# Reshaping a nanobody against a Shewanella sugar transporter subunit

The starting design is a 121-residue nanobody with no settled place on its target: the prediction cannot dock it with any confidence. That target is PTS sugar transporter subunit IIA from Shewanella, or possibly one domain of it.

Target sequence: MIIEFSQGKLVVTPFEIQCRLNVSKVVLTAMVDDIKCIAERLLIIADAGAVRWSIQLDNNQQFYETIEVLGIAPE

Starting nanobody: QVQLVETGGGLVQPGGSLRLSCAASGFTFRDYEFGWARQVPGKGLEWVSYILSSGTTGYQDSVKGRFTISRDNAKSTVYLQMNSLKPEDTAVYYCATHEGGFYRGGPSVSWGQGTQVTVSS

Modelled complex:
């Protein structure tokens, strides 16, 4: 599933998320077991220990479509 | 103890077809979600296709219309039918799975050993 949002594109599967940022061709990747989802701020947080990143989605539709495919309950 | 065994890889000419199989054991198959990923030499791992426990499927754009993922709950097996193969499809293909449903935090993913697919004339 591909979601276009203000900062780039998300490629979402049940196993990983890939965020392709518009700036500097940065690509961020995380496995589902490293992901948390925060509904209040529409945040996807990835923390694999050595690398930690987060992105904020634009709206509820994007956020809930993302977590439905990931299979992650929001916090 | 989830166990996944991939089979069906091999050498094929461009335009050819292969069917990969992922035999699963150690869990209740119908409640799990499955996917195929591939490792191209010199590149990172990339997702190819997935199938949810609901039967919903998804595909990477570069394989849409050529690859079909399916599952047979009676045989505890997931398939990837690969048609119109191209040299850029050459990779080690891995099956992966985790339990379906919504979890606080992401579920743990289990991987198979991989099967080599080589597309070359």
């Amino acid at each position: 599933m591909i979601i276009e949002f203000s900062q780039g594109k998300l490629v979402v599967t049940p196993f990983e998320i890939q965020c392709r940022l518009n700036v500097s061709k940065v690509v961020l990747t995380a496995m589902v077991d490293d992901i948390k989802c925060i509904a209040e701020r529409l945040l996807i947080i990835a923390d694999a220990g050595a690398v930690r990143w987060s992105i904020q989605l634009d709206n509820n539709q994007q956020f809930y479509e993302t977590i439905e495919v990931l299979g992650i309950a929001p916090e | 103890q989830v166990q996944l065994v991939e089979t069906g890889g091999g050498l094929v000419q461009p335009g050819g077809s292969l069917r990969l199989s992922c035999a699963a054991s150690g869990f209740t198959f119908r409640d799990y979600e499955f996917g195929w990923a591939r490792q191209v030499p010199g590149k990172g791992l990339e997702w190819v296709s997935y199938i949810l426990s609901s039967g919903t499927t998804g595909y990477q754009d570069s394989v849409k219309g050529r690859f079909t993922i399916s599952r047979d709950n009676a045989k505890s097996t997931v398939y990837l039918q690969m048609n119109s193969l191209k040299p850029e499809d050459t990779a080690v293909y891995y099956c992966a799975t985790h339990e379906g449903g919504f979890y606080r935090g992401g579920p743990s993913v289990s991987w198979g050993q991989g099967t080599q697919v080589t597309v070359s004339s």

Structures and outcomes here are all computed, with each change judged from a predicted interface and nothing measured. Each step alters the working design, meaning the best nanobody so far. Numbering runs sequentially along each chain, not by an antibody scheme, and CDR1, CDR2 and CDR3 are the nanobody's binding loops.

## Step 1

Q: With glycine in place of Phe34, leucine in place of Tyr50, valine in place of Arg104 and serine in place of Gly105, how does predicted affinity compare with the working design's?

A: It falls short. The changes span all three loops, and neither version docks convincingly. Position 34 usually faces a nanobody's core, so losing its ring may weaken CDR1's support.

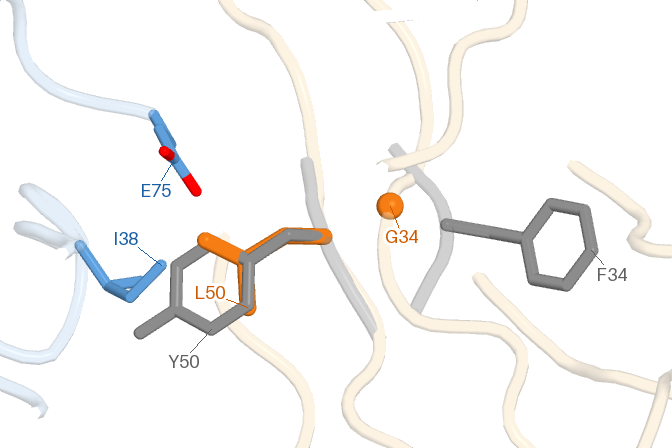
Leucine at 50 and glycine at 34 with target Ile38 and Glu75, the old binder overlaid on the new pose (old side chains gray, new orange, target residues blue). Each close-up shows one of several predicted models, with close polar atoms joined by dashes; the discussion ignores those that don't recur across predictions.

## Step 2

Q: Do proline in place of Gly35, histidine in place of Tyr103, isoleucine in place of Arg104 and aspartate in place of Gly106 leave predicted binding better or worse?

A: Worse. There is no reliable pose to explain why. Proline could disturb the strand at the end of CDR1, but the three CDR3 changes may matter as much.

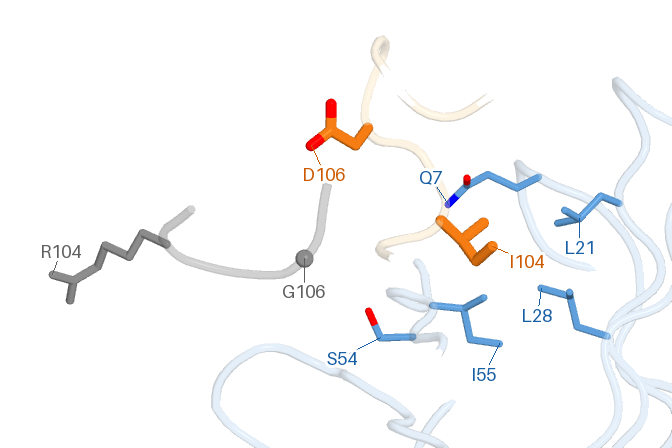
Isoleucine at 104 and aspartate at 106 with target Gln7, Leu21, Leu28, Ser54 and Ile55, the old binder overlaid.

## Step 3

Q: Do glycine in place of Glu33 and tyrosine in place of Gly106 make a gain-of-binding variant?

A: No, it is predicted to lose binding. CDR1 gives up an acid and CDR3 gains a bulky ring, while the nanobody's placement stays uncertain.

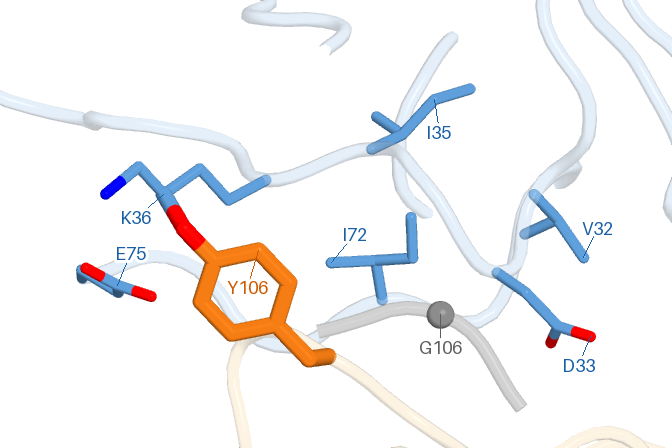
Tyrosine at 106 with target Val32, Asp33, Ile35, Lys36, Ile72 and Glu75.

## Step 4

Q: How does the variant with isoleucine in place of Ala96 and glutamate in place of Gly106 compare?

A: Its computed affinity is below the working design's. Both changes enlarge small CDR3 residues, and there are no trustworthy contacts to say which matters.

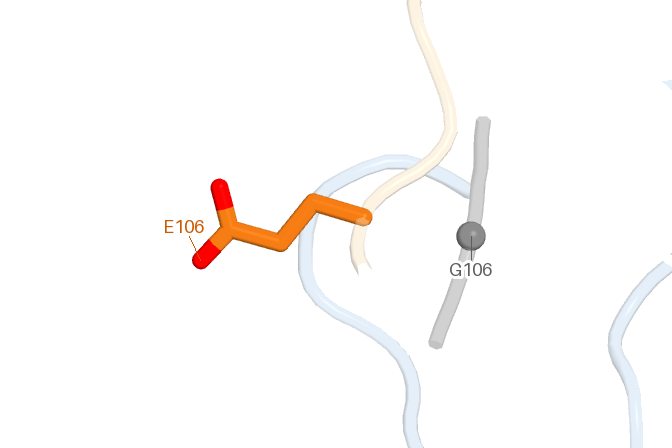
Glutamate at 106, the old binder overlaid, with no target residue close enough to draw.

## Step 5

Q: Is binding better or worse with lysine in place of Tyr50 and phenylalanine in place of Tyr103?

A: Worse, the model predicts. A flat CDR2 ring becomes a flexible, charged chain and CDR3 loses a hydroxyl, with no clear docking before or after.

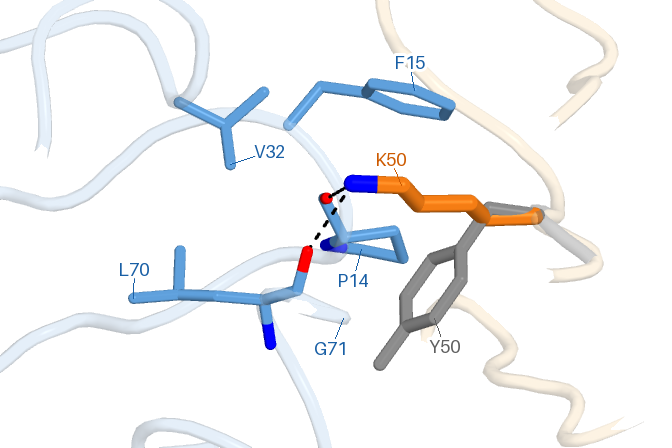
Lysine at 50 with target Pro14, Phe15, Val32, Leu70 and Gly71, the old binder overlaid.

## Step 6

Q: Should serine in place of Gly101 count as a gain of binding?

A: No, predicted binding is neutral. A small polar side chain here in CDR3 does not settle the pose, and the working design keeps its glycine.

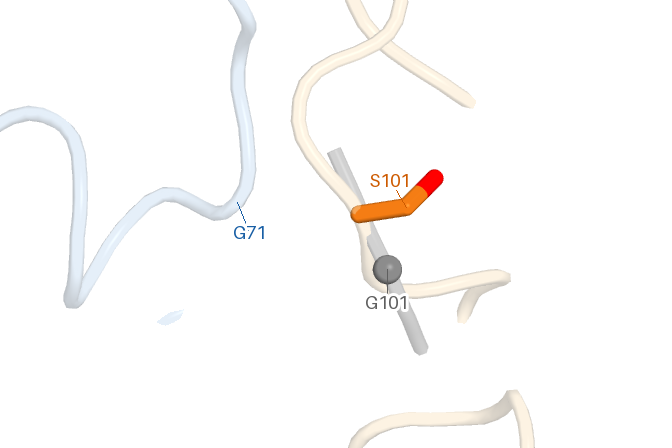
Serine at 101 with target Gly71.

## Step 7

Q: How does affinity compare with lysine in place of Ala96 and tyrosine in place of Gly106?

A: It is predicted to trail the working design's, and the pose remains unresolved. Position 96 typically sits in tight quarters at the base of CDR3, possibly awkward for a long side chain.

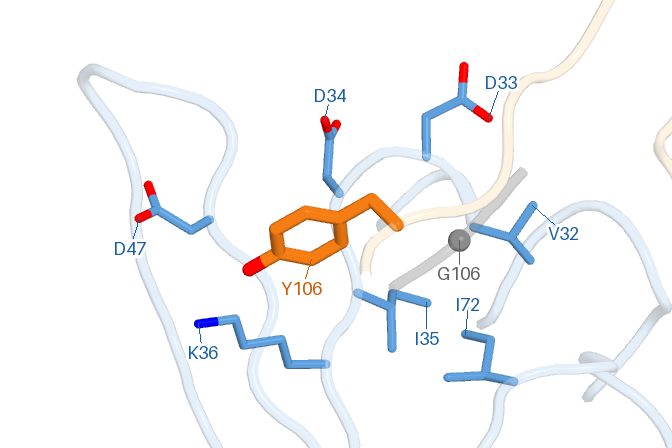
Tyrosine at 106 with target Val32, Asp33, Asp34, Lys36 and Asp47.

## Step 8

Q: Do valine in place of Leu52 and phenylalanine in place of Ala96 help or hurt?

A: They hurt predicted binding. CDR2 gets a shorter hydrophobic side chain and the base of CDR3 a much larger one. No dependable interface separates their effects.

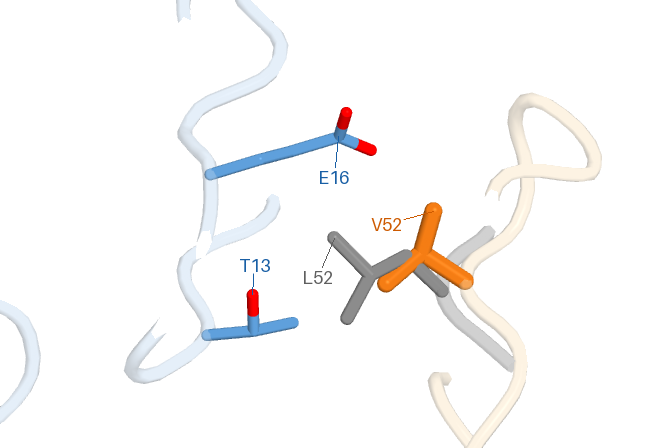
Valine at 52 with target Thr13 and Glu16, the old binder overlaid.

## Step 9

Q: Is there a gain from arginine in place of Gly101 and phenylalanine in place of Tyr103?

A: No, modelled binding is about level, so neither is kept. The added charge gives CDR3 no definite anchor, and apparent tolerance means little while the nanobody is unplaced.

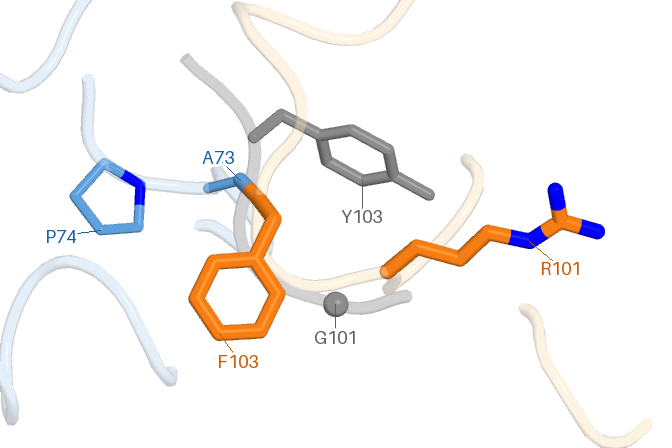
Arginine at 101 and phenylalanine at 103 with target Ala73 and Pro74, the old binder overlaid.

## Step 10

Q: How does tryptophan in place of Phe102 compare with the working design?

A: It matches it closely in predicted affinity. A larger CDR3 ring alone does not establish a binding site, and phenylalanine stays.

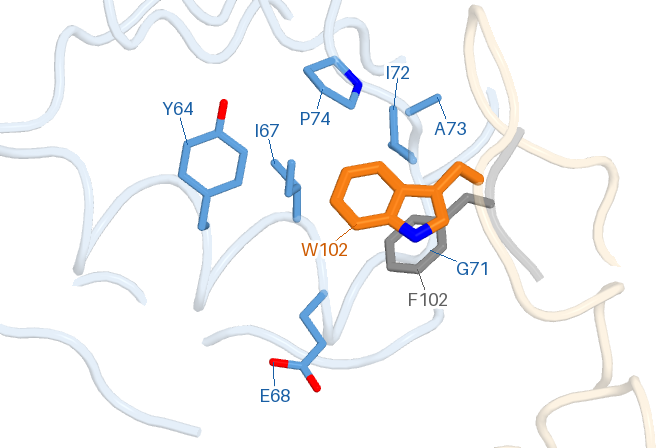
Tryptophan at 102 with target Tyr64, Ile67, Glu68, Gly71, Ile72 and Ala73.

## Step 11

Q: Do tyrosine in place of Ala96 and leucine in place of Gly106 leave binding better or worse?

A: Worse in the prediction, again without a credible pose. Enlarging Ala96 has now accompanied a loss with four different side chains, which hints at crowding, though it is never changed alone.

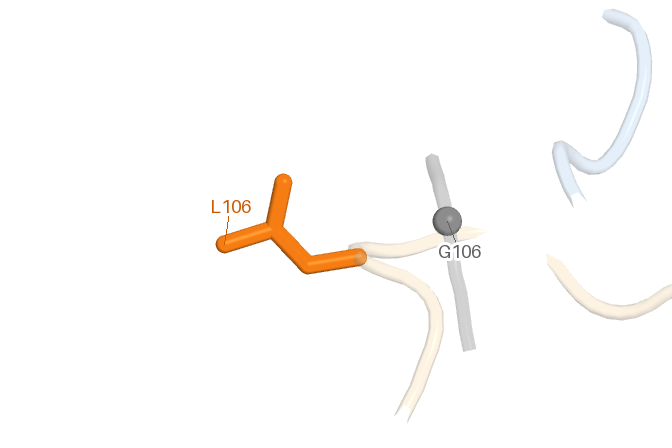
Leucine at 106, the old binder overlaid, with no target residue close enough to draw.

## Step 12

Q: Does the nanobody gain binding with leucine in place of Phe34 and glutamine in place of Leu52?

A: No, it is expected to lose some. CDR1 loses a ring and CDR2 becomes more polar, but the docking is too uncertain to explain the drop. The working design is still the starting sequence.

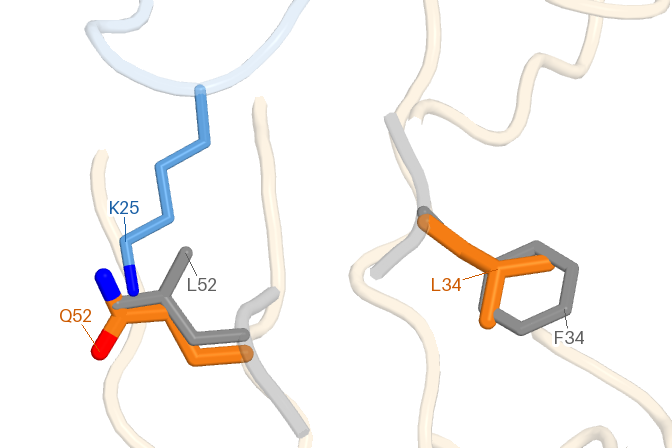
Leucine at 34 and glutamine at 52 with target Lys25, the old binder overlaid.

## Step 13

Q: How does affinity compare with lysine in place of His98 and tyrosine in place of Phe102?

A: It is predicted to outperform the working design, and both CDR3 changes carry forward.

The previously unplaced nanobody now has a readable interface. Its Lys98 rests against the target's Pro14 and Phe15 and hydrogen-bonds to the backbone of target Leu70. Lysine suits such a spot: its hydrocarbon stem can lie along rings while its amino tip reaches a carbonyl.

The nanobody's Tyr102 lies across target Glu68, Gly71, Ile72 and Ala73, where a helix gives way to a loop. Glycine and alanine leave room for a flat ring to come close. The two changes arrive together, so they share the credit.

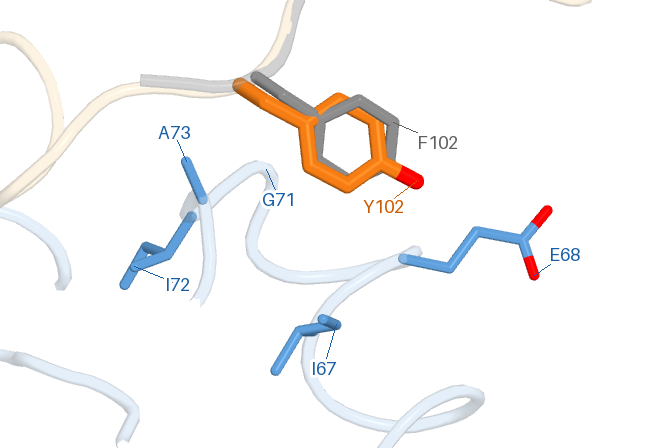
Tyrosine at 102 with target Ile67, Glu68, Gly71, Ile72 and Ala73.

## Step 14

Q: Is binding better or worse with isoleucine in place of Glu33, glutamate in place of Leu52, arginine in place of Gly106 and isoleucine in place of Val109?

A: Better, by prediction, and all four join the working design.

In CDR1, Glu33 only grazes the target's Pro14, Phe15 and Val69. Isoleucine sits snugly on that proline and phenylalanine, plausibly a better match for nonpolar rings than an acid. In CDR2, Glu52 leans on target Pro14 just as leucine does, so the contacts show no advantage for it.

In CDR3, Gly106 merely brushes target Val32, Asp33 and Ile72. Arginine reaches into an acidic patch, lying against target Asp33 and Asp34 and forming a salt bridge with Asp47, plus a hydrogen bond to its backbone. The nanobody's Ile109 keeps valine's contact with target Phe15 and extends to Val32 and Asp33.

Unchanged nanobody residues gain too: Tyr50 meets target Phe15, Lys98 hydrogen-bonds to the backbone of target Pro14, and Pro107 touches target Ile72. Better packing and charge pairing may both contribute, but no change is isolated.

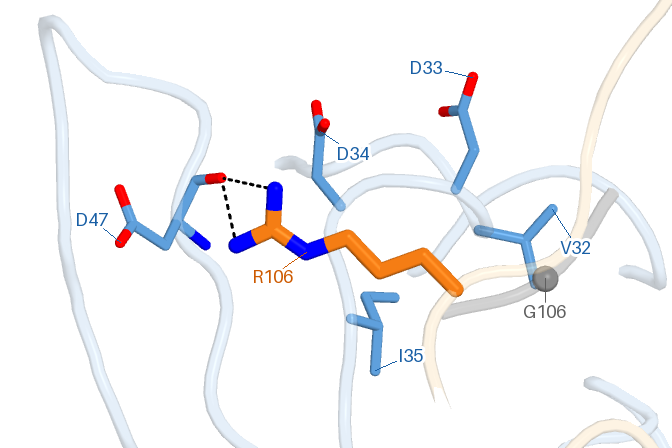
Arginine at 106 with target Val32, Asp33, Asp34, Ile35 and Asp47.

## Step 15

Q: Should alanine in place of Pro107 be considered a gain-of-binding variant?

A: Yes, it gains predicted binding and enters the working design.

Proline at this CDR3 position contacts target Val32 and Ile72, whereas alanine keeps only Val32. The nanobody's Lys98 also stops packing against target Pro14. Next door to the change, however, Arg106 gains a hydrogen bond to the backbone of target Asp33 and a salt bridge with target Asp34.

This is a lone change, so the credit is its own. A likely reading is that removing proline's rigid ring lets the loop position its arginine better, which outweighs the lost packing.

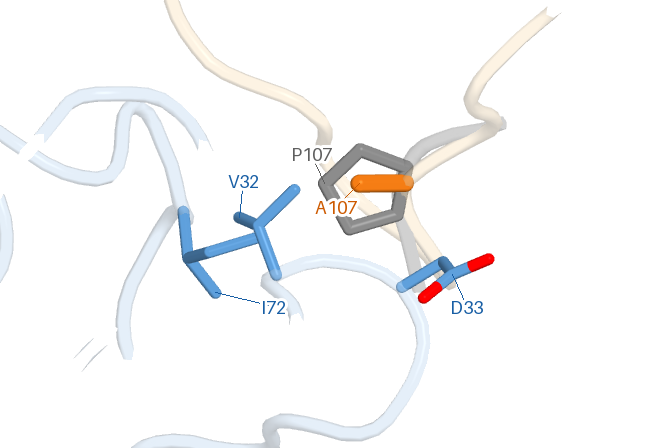
Alanine at 107 with target Val32, Asp33 and Ile72.

## Step 16

Q: How does the variant with aspartate in place of Tyr103 and threonine in place of Ser108 compare?

A: It falls short of the working design in computed affinity, so both CDR3 changes are dropped.

The nanobody's Tyr103 hydrogen-bonds backbone to backbone with target Gly71 and Ala73, while aspartate holds no lasting contact. Threonine at 108 skims target Asp33, much as serine does. The nanobody's Arg106 also loses its hydrogen bond to target Asp33 and its salt bridge with Asp34, suggesting that the disturbance spreads along the loop.

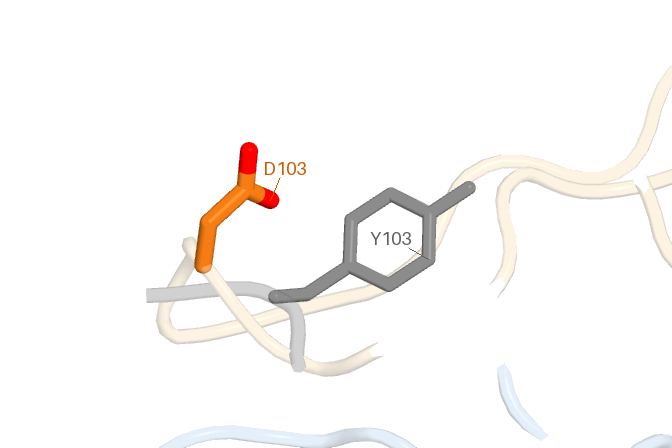
Aspartate at 103, the old binder overlaid, with no target residue close enough to draw.

## Step 17

Q: Do serine in place of Thr56 and aspartate in place of Tyr103 leave binding better or worse?

A: Worse, according to the model, and neither is kept.

Position 56 in CDR2 makes no consistent target contact with either side chain. At 103, the backbone hydrogen bonds to target Gly71 and Ala73 fade to a glancing touch. Aspartate is common to this step and the previous one, making it the likelier cause. It has the backbone atoms to make the same bonds, so perhaps tyrosine helps hold the loop in shape, or an acid is unwelcome near this acidic surface.

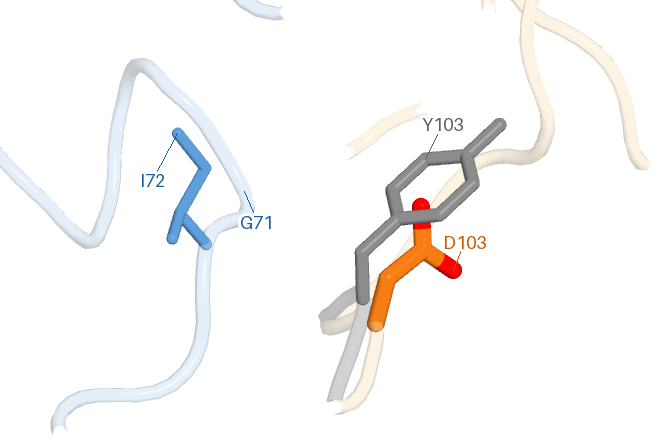
Aspartate at 103 with target Gly71 and Ile72.

## The resulting design

The best design overall comes from step 15, carrying Ile33, Glu52, Lys98, Tyr102, Arg106, Ala107 and Ile109. Its predicted binding is far better than the starting nanobody's, though confidence in the interface is only moderate.

Final nanobody: QVQLVETGGGLVQPGGSLRLSCAASGFTFRDYIFGWARQVPGKGLEWVSYIESSGTTGYQDSVKGRFTISRDNAKSTVYLQMNSLKPEDTAVYYCATKEGGYYRGRASISWGQGTQVTVSS

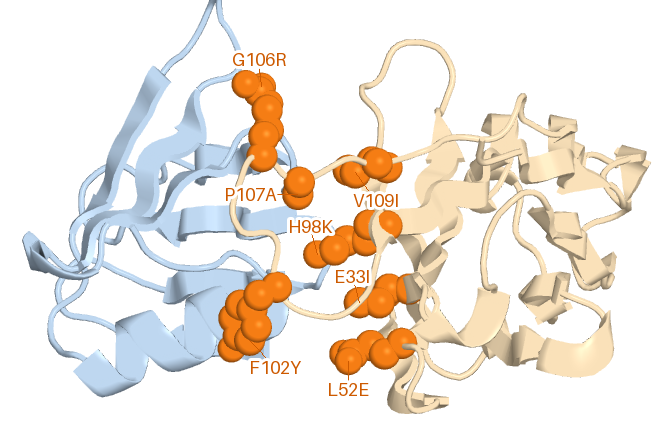
The whole final complex, target pale blue and nanobody pale orange, with side chains that differ from the start as orange spheres.

## What this target wants

The predictions favor nonpolar packing around the target's Pro14 and Phe15. The nanobody covers this patch with Ile33, Tyr50 and Ile109, while its Lys98 lies on Phe15 and hydrogen-bonds to the backbones of target Pro14 and Leu70. Framework residues extend the footprint, with Trp47 on target Phe15 and Glu16, and Leu45 and Trp111 on target Met31.

Along the target's Glu68 to Ala73 stretch, they favor an aromatic ring at nanobody position 102 and backbone pairing from Tyr103. By the target's Asp33 and Asp34, they favor a long, positive side chain at 106, followed by a small alanine instead of proline.

They argue against aspartate at 103. More tentatively, since the evidence comes from combined changes without a reliable pose, they disfavor enlarging Ala96, replacing the rings of Phe34 or Tyr50, and putting acidic or bulky uncharged residues at 106.